The target was FliS from Pseudomonadota, a flagellar secretion chaperone that holds flagellin before export. Its site was a largely helical surface, with hydrophobic patches bordered by polar side chains and loops.

Target sequence: MPAPQLGALRQYQNTAVADAASADIPPQQLVAMLLGGALERLNAARGCILGGDSVRKAPLIASASAIIEHLRLCLDHQAGGEIAQNLDALYDYMGRRLLRANLDNDAAGVEEVAELLRTIKAAWDEVGRPAPRPRLLR

Starting minibinder, 69 residues: MTEEEREEFRRMLMRPGMRKIVNLILSSEGTEEEQLEKFLEENKDSPDREEDIRNFRLSFRSIKKILNQ

Modelled complex:
Amino acid sequence: MPAPQLGALRQYQNTAVADAASADIPPQQLVAMLLGGALERLNAARGCILGGDSVRKAPLIASASAIIEHLRLCLDHQAGGEIAQNLDALYDYMGRRLLRANLDNDAAGVEEVAELLRTIKAAWDEVGRPAPRPRLLR
Amino acid sequence: MTEEEREEFRRMLMRPGMRKIVNLILSSEGTEEEQLEKFLEENKDSPDREEDIRNFRLSFRSIKKILNQ
């Protein structure tokens, strides 16, 4: 996993929070913020489960689940067709998995969803960037 | 992946109805209820008012949780 992309995305999230107060955030950047926000909450929830802090864990998982539901509602099925349907099914699975992980204090289930979020975020960053020029890679 | 495919993917990530909600939340001030009323007034012709309310509230709370982080 390329560490600079993850670090830049985290720094971007901090900058986007400041810019959100200005109402200038493009939709692609908001989706990246939502993915990062959910991921940070799940990372914290996993730590709480492993440390035995069920009181703090529950609202963290609930918040991440709400963000994932927001991402589902954002999908444009008419524009995205089968890709949007597949991503919608993936977000739906993630929500159901988090519900079970929360009930069972299942750190592995939380980590499974966190890995899916990292994968989606990485793929989204690759698609959102201008295409590199392969001939220049010699 | 072509530039057209990249743009189609970007459009898939946020449908127009949600873009309206998000843009209003990010550009407006006031309580959740004040902003909801503004959104509903601007979207009177929407076919499912209860769904609009649910979508708005989820978006507002999600965005505000992130901004208050």
């Amino acid at each position: 996993m390329p560490a600079p992309q993850l670090g830049a995305l985290r720094q971007y999230q901090n900058t986007a929070v400041a810019d959100a107060a200005s109402a200038d955030i493009p939709p692609q950047q908001l989706v990246a913020m939502l993915l990062g926000g959910a991921l940070e909450r799940l990372n914290a929830a996993r730590g709480c489960i492993l440390g035995g802090d069920s009181v703090r864990k529950a609202p963290l998982i609930a918040s991440a689940s709400a963000i994932i539901e927001h991402l589902r509602l954002c999908l444009d099925h008419q524009a995205g067709g089968e890709i949007a349907q597949n991503l919608d099914a993936l977000y739906d699975y993630m929500g159901r998995r988090l519900l079970r992980a929360n009930l069972d204090n299942d750190a592995a289930g939380v980590e499974e969803v966190a890995e899916l979020l990292r994968t989606i975020k990485a793929a989204w960053d690759e698609v959102g960037r201008p295409a590199p020029r392969p001939r220049l890679l010699r | 992946m072509t530039e057209e495919e990249r743009e189609e993917f970007r459009r898939m990530l946020m449908r127009p109805g949600m873009r309206k909600i998000v843009n209003l939340i990010l550009s407006s001030e006031g309580t959740e209820e004040e902003q909801l009323e503004k959104f509903l007034e601007e979207n009177k012709d929407s076919p499912d008012r209860e769904e609009d309310i649910r979508n708005f509230r989820l978006s507002f709370r999600s965005i505000k949780k992130i901004l208050n982080q």

Every structure and outcome here came from computation, and none was measured at the bench. Each mutant was built on the best design so far, the parent sequence, and compared with it. Mutated positions always belong to the binder.

The first mutant combined R to Y at position 15 with S to L at position 62. R15, in a loop, hydrogen-bonded to the backbone of target L73 and C74, while S62 in helix 4 rested on target H70. Predicted association was strongly disfavored relative to the parent sequence. No reliable pose emerged, so neither mutation could be singled out.

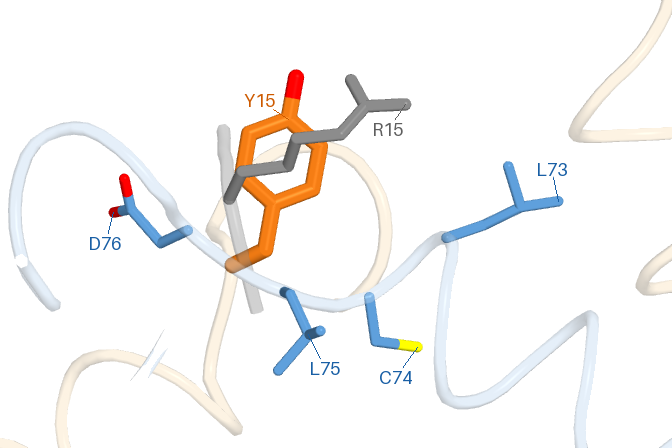
R to Y at position 15, with the old side chain gray, the new one orange, and target L73, C74, L75 and D76 blue. Throughout, dashed lines are the polar contacts of just the one model drawn; the discussion ignores those that don't recur across predictions.

Next came M to K at position 12 and Q to S at position 69. M12 in helix 1 lay against target G80, I83 and A84, and the terminal Q69 hydrogen-bonded to target E40. The prediction flagged this pair as probably far looser than the parent sequence. The binder could not be placed with confidence, but putting a charge on that nonpolar patch was a plausible cost.

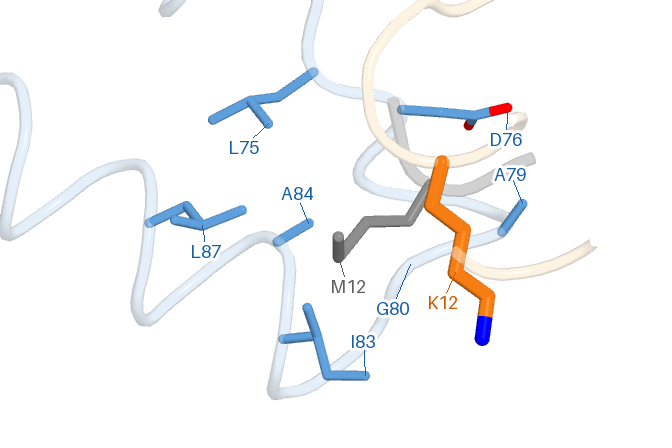
M to K at position 12, near target G80, I83 and A84.

P to I at position 16 was paired with L to V at position 67. P16 in helix 2 only grazed target D76, as L67 in helix 4 did target V17. From what the model said, the pair likely diminished binding greatly. There was no dependable pose, and such faint original contacts did not explain the loss.

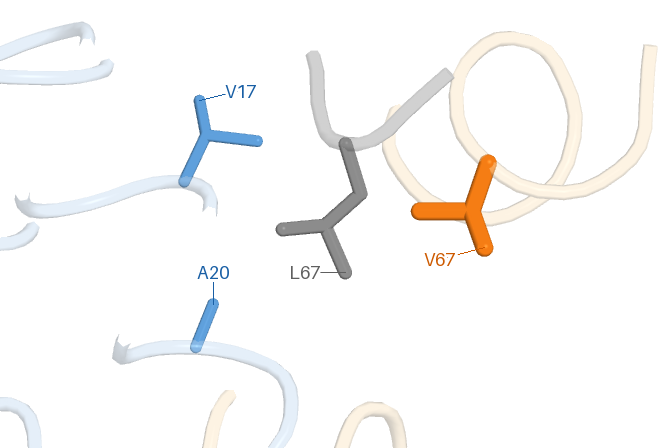
L to V at position 67, overlaid on the parent pose beside target V17 and A20.

Another mutant carried R to K at position 6 and M to Y at position 12, both in helix 1. R6 hydrogen-bonded to the backbone of target V127 and R129, and M12 covered the patch around target I83. Relative to the parent sequence, the modelled interaction was much weaker. The pose was uncertain, though a rigid ring may have fitted poorly where flexible methionine had sat.

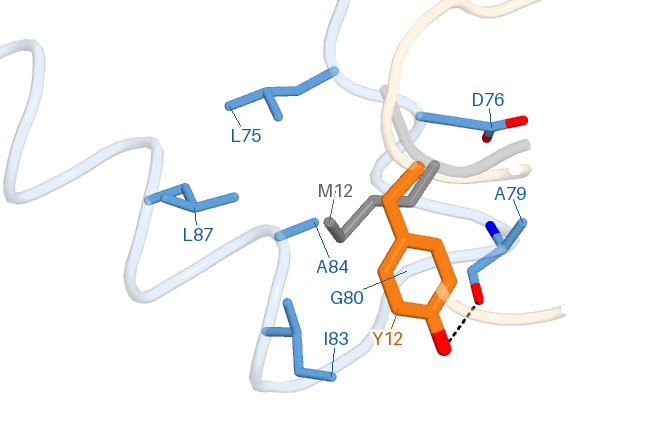
M to Y at position 12, near target D76, I83 and A84.

R to F at position 10 was tried alone, replacing a helix 1 arginine that leaned on target Q28. According to the prediction, this mutant bound far worse than the parent sequence. It gave no trustworthy pose; possibly phenylalanine was a poor substitute for a long polar side chain beside glutamine.

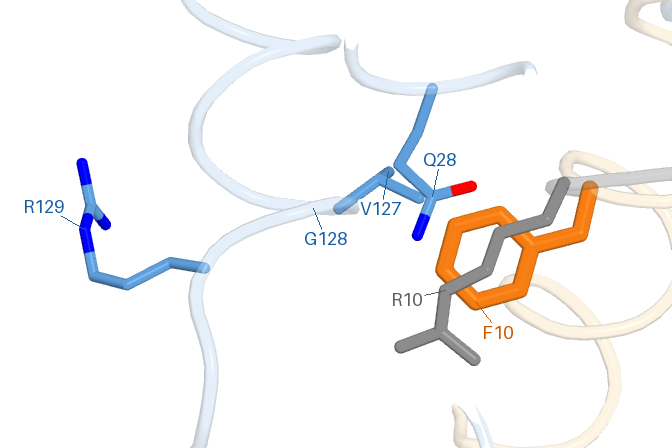
R to F at position 10, with target Q28, V127 and R129.

E to K at position 8 came with R to K at position 11. These helix 1 residues just brushed target A79 and D76, respectively. For this binder, predicted association was favored over the parent sequence, and both mutations were carried forward. The lysines remained peripheral, and binder M1 lost its contact with target V127, so packing offered no clear explanation. Removing a negative charge in the vicinity of target D76 may have helped, but neither mutation was tested alone.

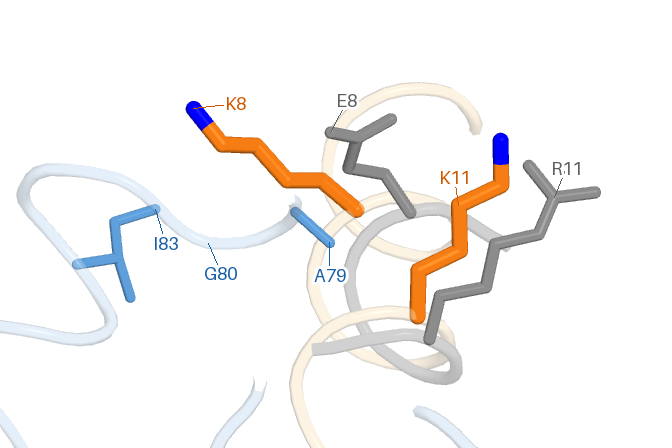
E to K at position 8 and R to K at position 11, with target A79, G80 and I83.

The next mutant joined R to L at position 19 with S to I at position 59. R19 in helix 2 made a salt bridge with target D24 and a hydrogen bond to the backbone of target I25, while S59 in helix 4 hydrogen-bonded to target H70. The model flagged it as probably much looser than the parent sequence. No pose was convincing, but neither new side chain could make those polar bonds, a likely reason.

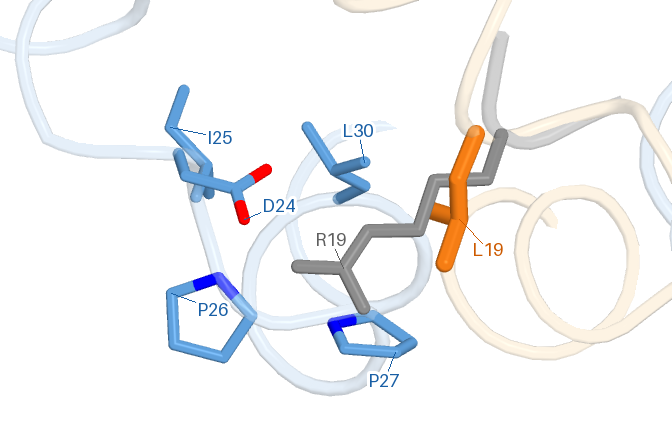
R to L at position 19, overlaid on the parent pose near target D24, I25 and P27.

K to R at position 11, a reversion, accompanied M to F at position 12. K11 skimmed target D76 and A79, while M12 touched target G80, I83, A84 and W124. Going by the model, binding likely fell sharply. The placement was unreliable, although another poor result with a ring at position 12 suggested that the patch cared about shape as well as hydrophobicity.

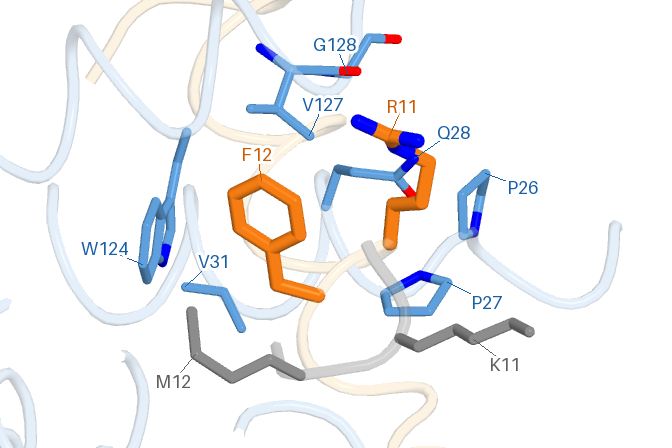
K to R at position 11 and M to F at position 12, overlaid on the parent pose with target Q28, V31 and W124.

S to I at position 62 changed only the small helix 4 residue resting on target H70. Relative to the parent sequence, it made the predicted interaction stronger, and it was kept. I62 retained target H70 and also reached target A66 and I67, so it probably covered nonpolar surface that serine had left open. The earlier leucine here had come with a mutation at position 15, leaving its own effect unknown.

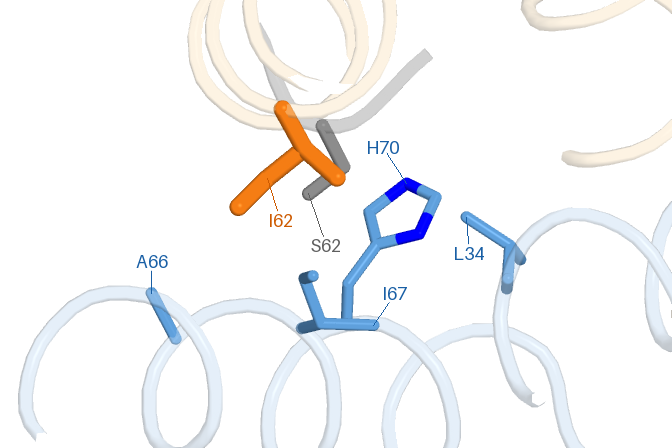
S to I at position 62, with target A66, I67 and H70.

R to K at position 6 then returned by itself. In this parent sequence, R6 hydrogen-bonded to the backbone of target E126 and R129. According to the prediction, the mutant bound better, and it became the parent sequence. K6 only grazed target E126, V127 and R129, so local contacts did not explain the gain. Far away, binder I66 picked up target R41 and S63 while leaving target L34, perhaps reflecting a shift in seating. The result also pointed to tyrosine at position 12 as the likelier liability in the earlier pair.

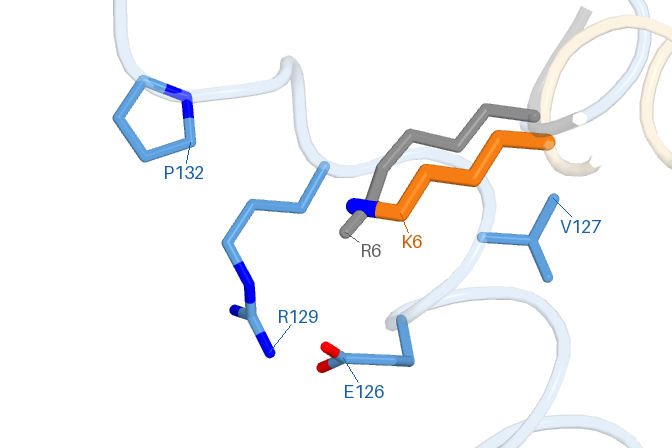
R to K at position 6, beside target E126, V127 and R129.

R to K at position 15 was combined with I to Q at position 66. R15 bonded to the backbone of target L73 and C74 and lay against target L75 and D76; I66 in helix 4 contacted target R41, S63 and I67. Computed association was disfavored relative to the parent sequence. K15 kept the hydrogen bonds but lost target L75, while Q66 gained a hydrogen bond to target S63 and lost target I67. Reduced hydrophobic packing at either position could have been responsible.

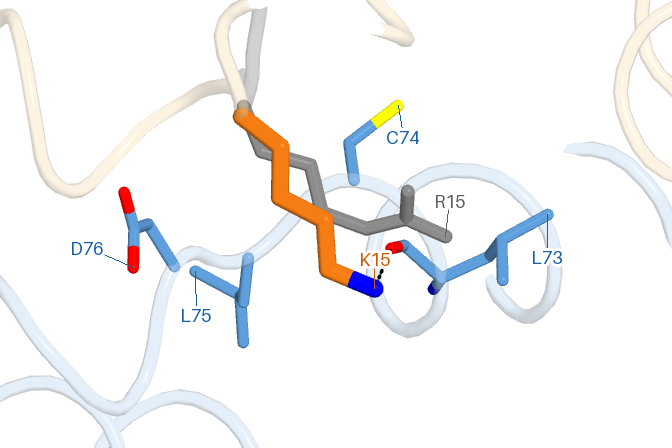
R to K at position 15, along target L73, C74, L75 and D76.

E to M at position 3 went in with S to Y at position 59. E3 in helix 1 scarcely reached target A131, whereas S59 hydrogen-bonded to target H70. The prediction marked the pair as probably far looser than the parent sequence. No firm pose resulted. As with isoleucine earlier, extra bulk at position 59 may have crowded the histidine, though both cases involved a second mutation.

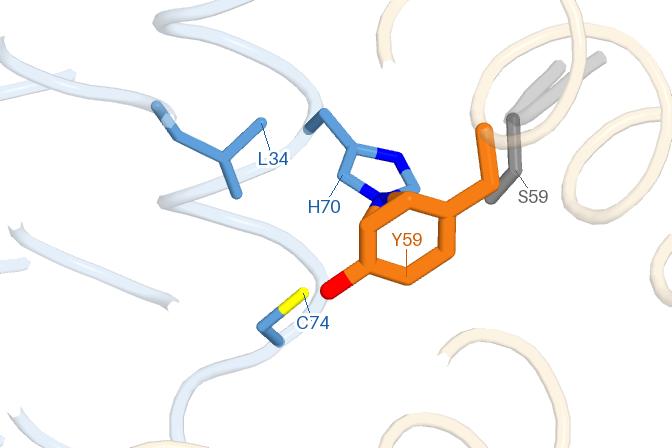
S to Y at position 59, with target L34, H70 and C74.

I to W at position 66 replaced the isoleucine that sat against target R41, S63 and I67. From what the model said, this likely diminished binding severely. W66 contacted target M33, G37 and R41 instead, its backbone no longer bonded to that arginine, and binder L67 lost target G37. The indole was probably too large for the space isoleucine had occupied.

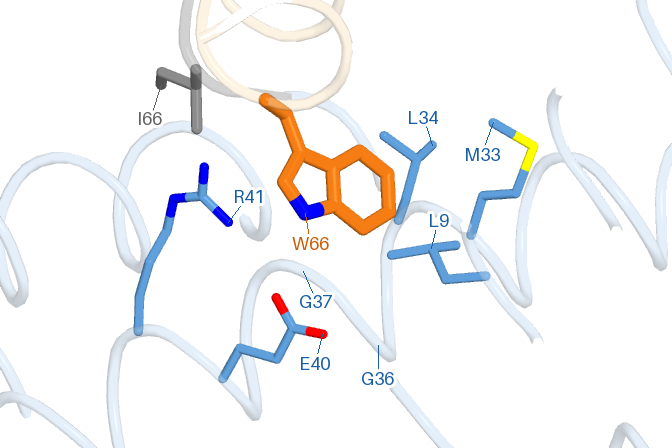
I to W at position 66, with the parent binder overlaid on the new pose near target M33, G37 and R41.

K to E at position 11 reversed the charge of a residue in glancing contact with target D76 and A79. Relative to the parent sequence, it made the modelled interaction much weaker. E11 had the same light contacts, but binder M12 came away from target I83 and W124. Repulsion from target D76, which neither lysine nor arginine would suffer, may have unseated this part of helix 1.

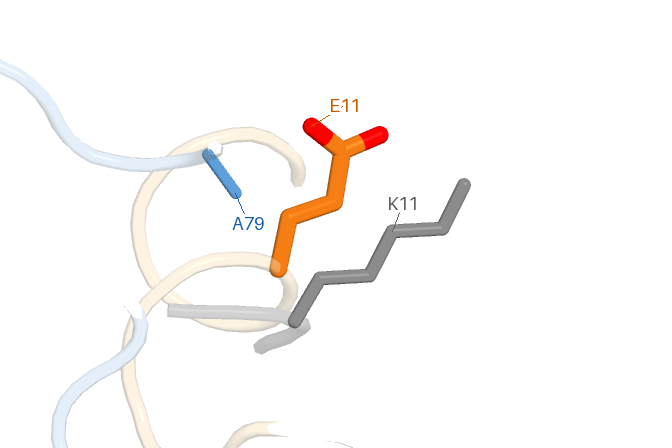
K to E at position 11, beside target A79.

M to Y at position 14 was paired with V to M at position 22. M14, in the loop, touched target L30 and C74, and V22 in helix 2 shared that leucine. According to the prediction, this mutant bound worse than the parent sequence. M22 kept its contact, and Y14 added target P27, V31 and L34 plus a hydrogen bond to target H70. However, binder S59 lost its bond to that histidine, and binder R19 its bond to target I25, so the new contacts may have displaced more useful ones.

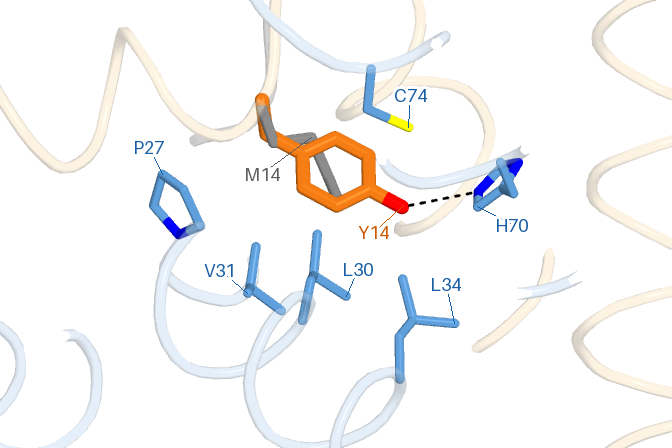
M to Y at position 14, among target L30, V31, H70 and C74.

Another mutant brought together R to F at position 10 and M to Y at position 12. R10 touched target Q28 and by now bonded to the backbone of target V127; M12 lay on target G80, I83, A84 and W124. For this binder, predicted association was heavily disfavored relative to the parent sequence. F10 met target Q28 and W124 without the hydrogen bond, and Y12 kept its backbone bond to target D76 but packed only against target A79 and G80. Both losses plausibly mattered, in line with the earlier mutants at these positions.

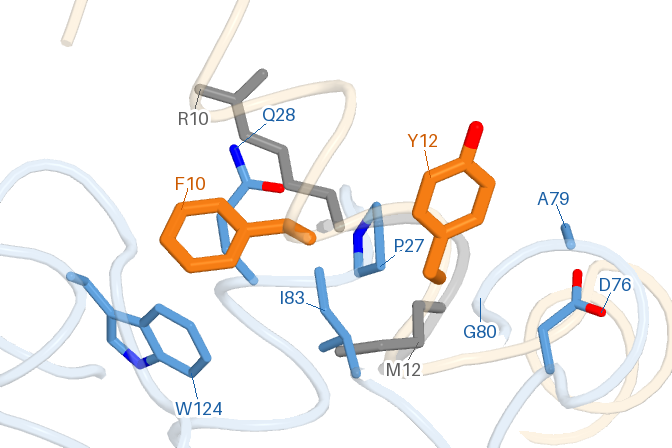
R to F at position 10 and M to Y at position 12, with target Q28, G80, I83 and W124.

M to I at position 18 and N to Q at position 23 both altered helix 2. M18 contacted target H70, L73 and C74, while N23 lay against target D24 and I25, bonding to the latter's backbone. The model flagged the pair as probably looser than the parent sequence. Q23 preserved those contacts, but I18 missed target H70, and binder I66 lost target R41 and S63. Isoleucine's shorter reach was one possible cause.

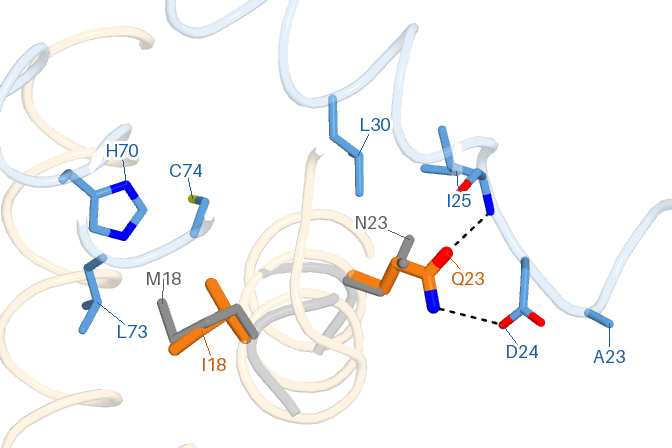
M to I at position 18 and N to Q at position 23, with target D24, I25, H70 and C74.

L to F at position 13 enlarged a helix 1 residue that touched target Q28 and W124. By the model's account, it likely diminished binding. F13 reached target V31, L87 and I120 as well as W124, but binder F9, R10 and M12 lost target I83, Q28 and W124, respectively. The ring seemed to gain its contacts at its neighbors' expense.

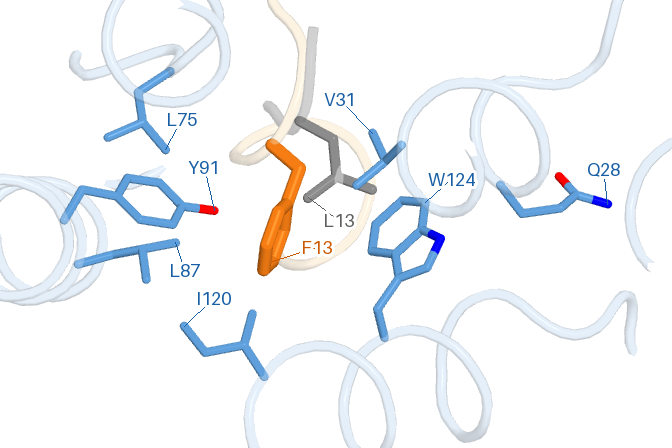
L to F at position 13, among target V31, L87, I120 and W124.

N to R at position 23 replaced the asparagine nestled against target D24 and I25. Relative to the parent sequence, the computed interaction was far weaker. R23 hydrogen-bonded to the backbone of target A23 and I25 but gave up the packing, and binder R19 lost its own bond to target I25. The two arginines may have competed for one short stretch of backbone.

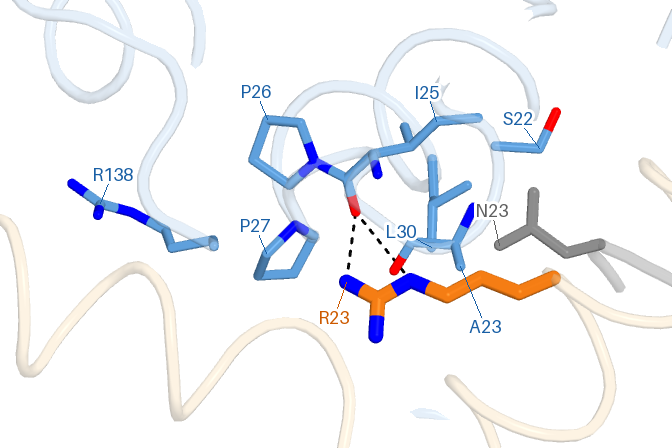
N to R at position 23, near target A23, I25 and P26.

The best design overall carried R to K at position 6, E to K at position 8, R to K at position 11 and S to I at position 62. It was predicted to bind far better than the start, with a confidently modelled interface.

Final sequence: MTEEEKEKFRKMLMRPGMRKIVNLILSSEGTEEEQLEKFLEENKDSPDREEDIRNFRLSFRIIKKILNQ

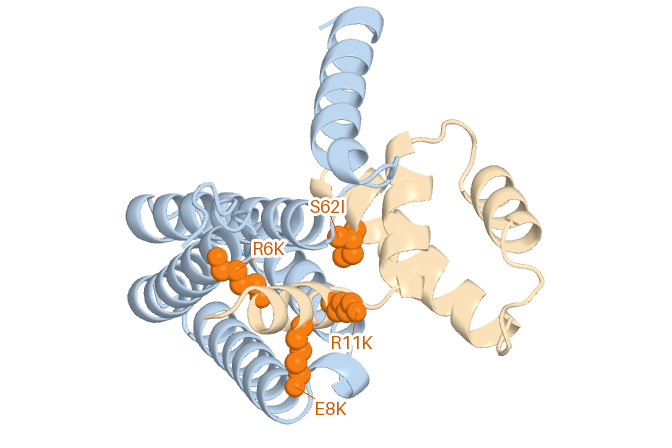
The final complex, with the target pale blue, the binder pale orange, and side chains that differ from the start as orange spheres.

Taken together, the predictions favored a binder with closely fitted hydrophobic side chains. Binder F9, M12 and L13 covered the region around target I83 and W124, M14 and M18 lay against target C74, and isoleucines at positions 62 and 66 met target I67. The favored polar anchors were binder R10, R15, R19 and N23, all bonding to target backbone, and the small S59 bonding to target H70. At the edge, lysine was preferred at position 6, and at positions 8 and 11 as a pair.

The predictions argued most directly against glutamate at position 11, arginine at position 23, phenylalanine at position 10 or 13, and tryptophan at position 66. Rings at positions 12, 14, 15 and 59, and lysine at position 12, also fared poorly, though only in double mutants. Added bulk was favored at position 62, where serine apparently left room, and was generally disfavored where the existing side chain already fitted.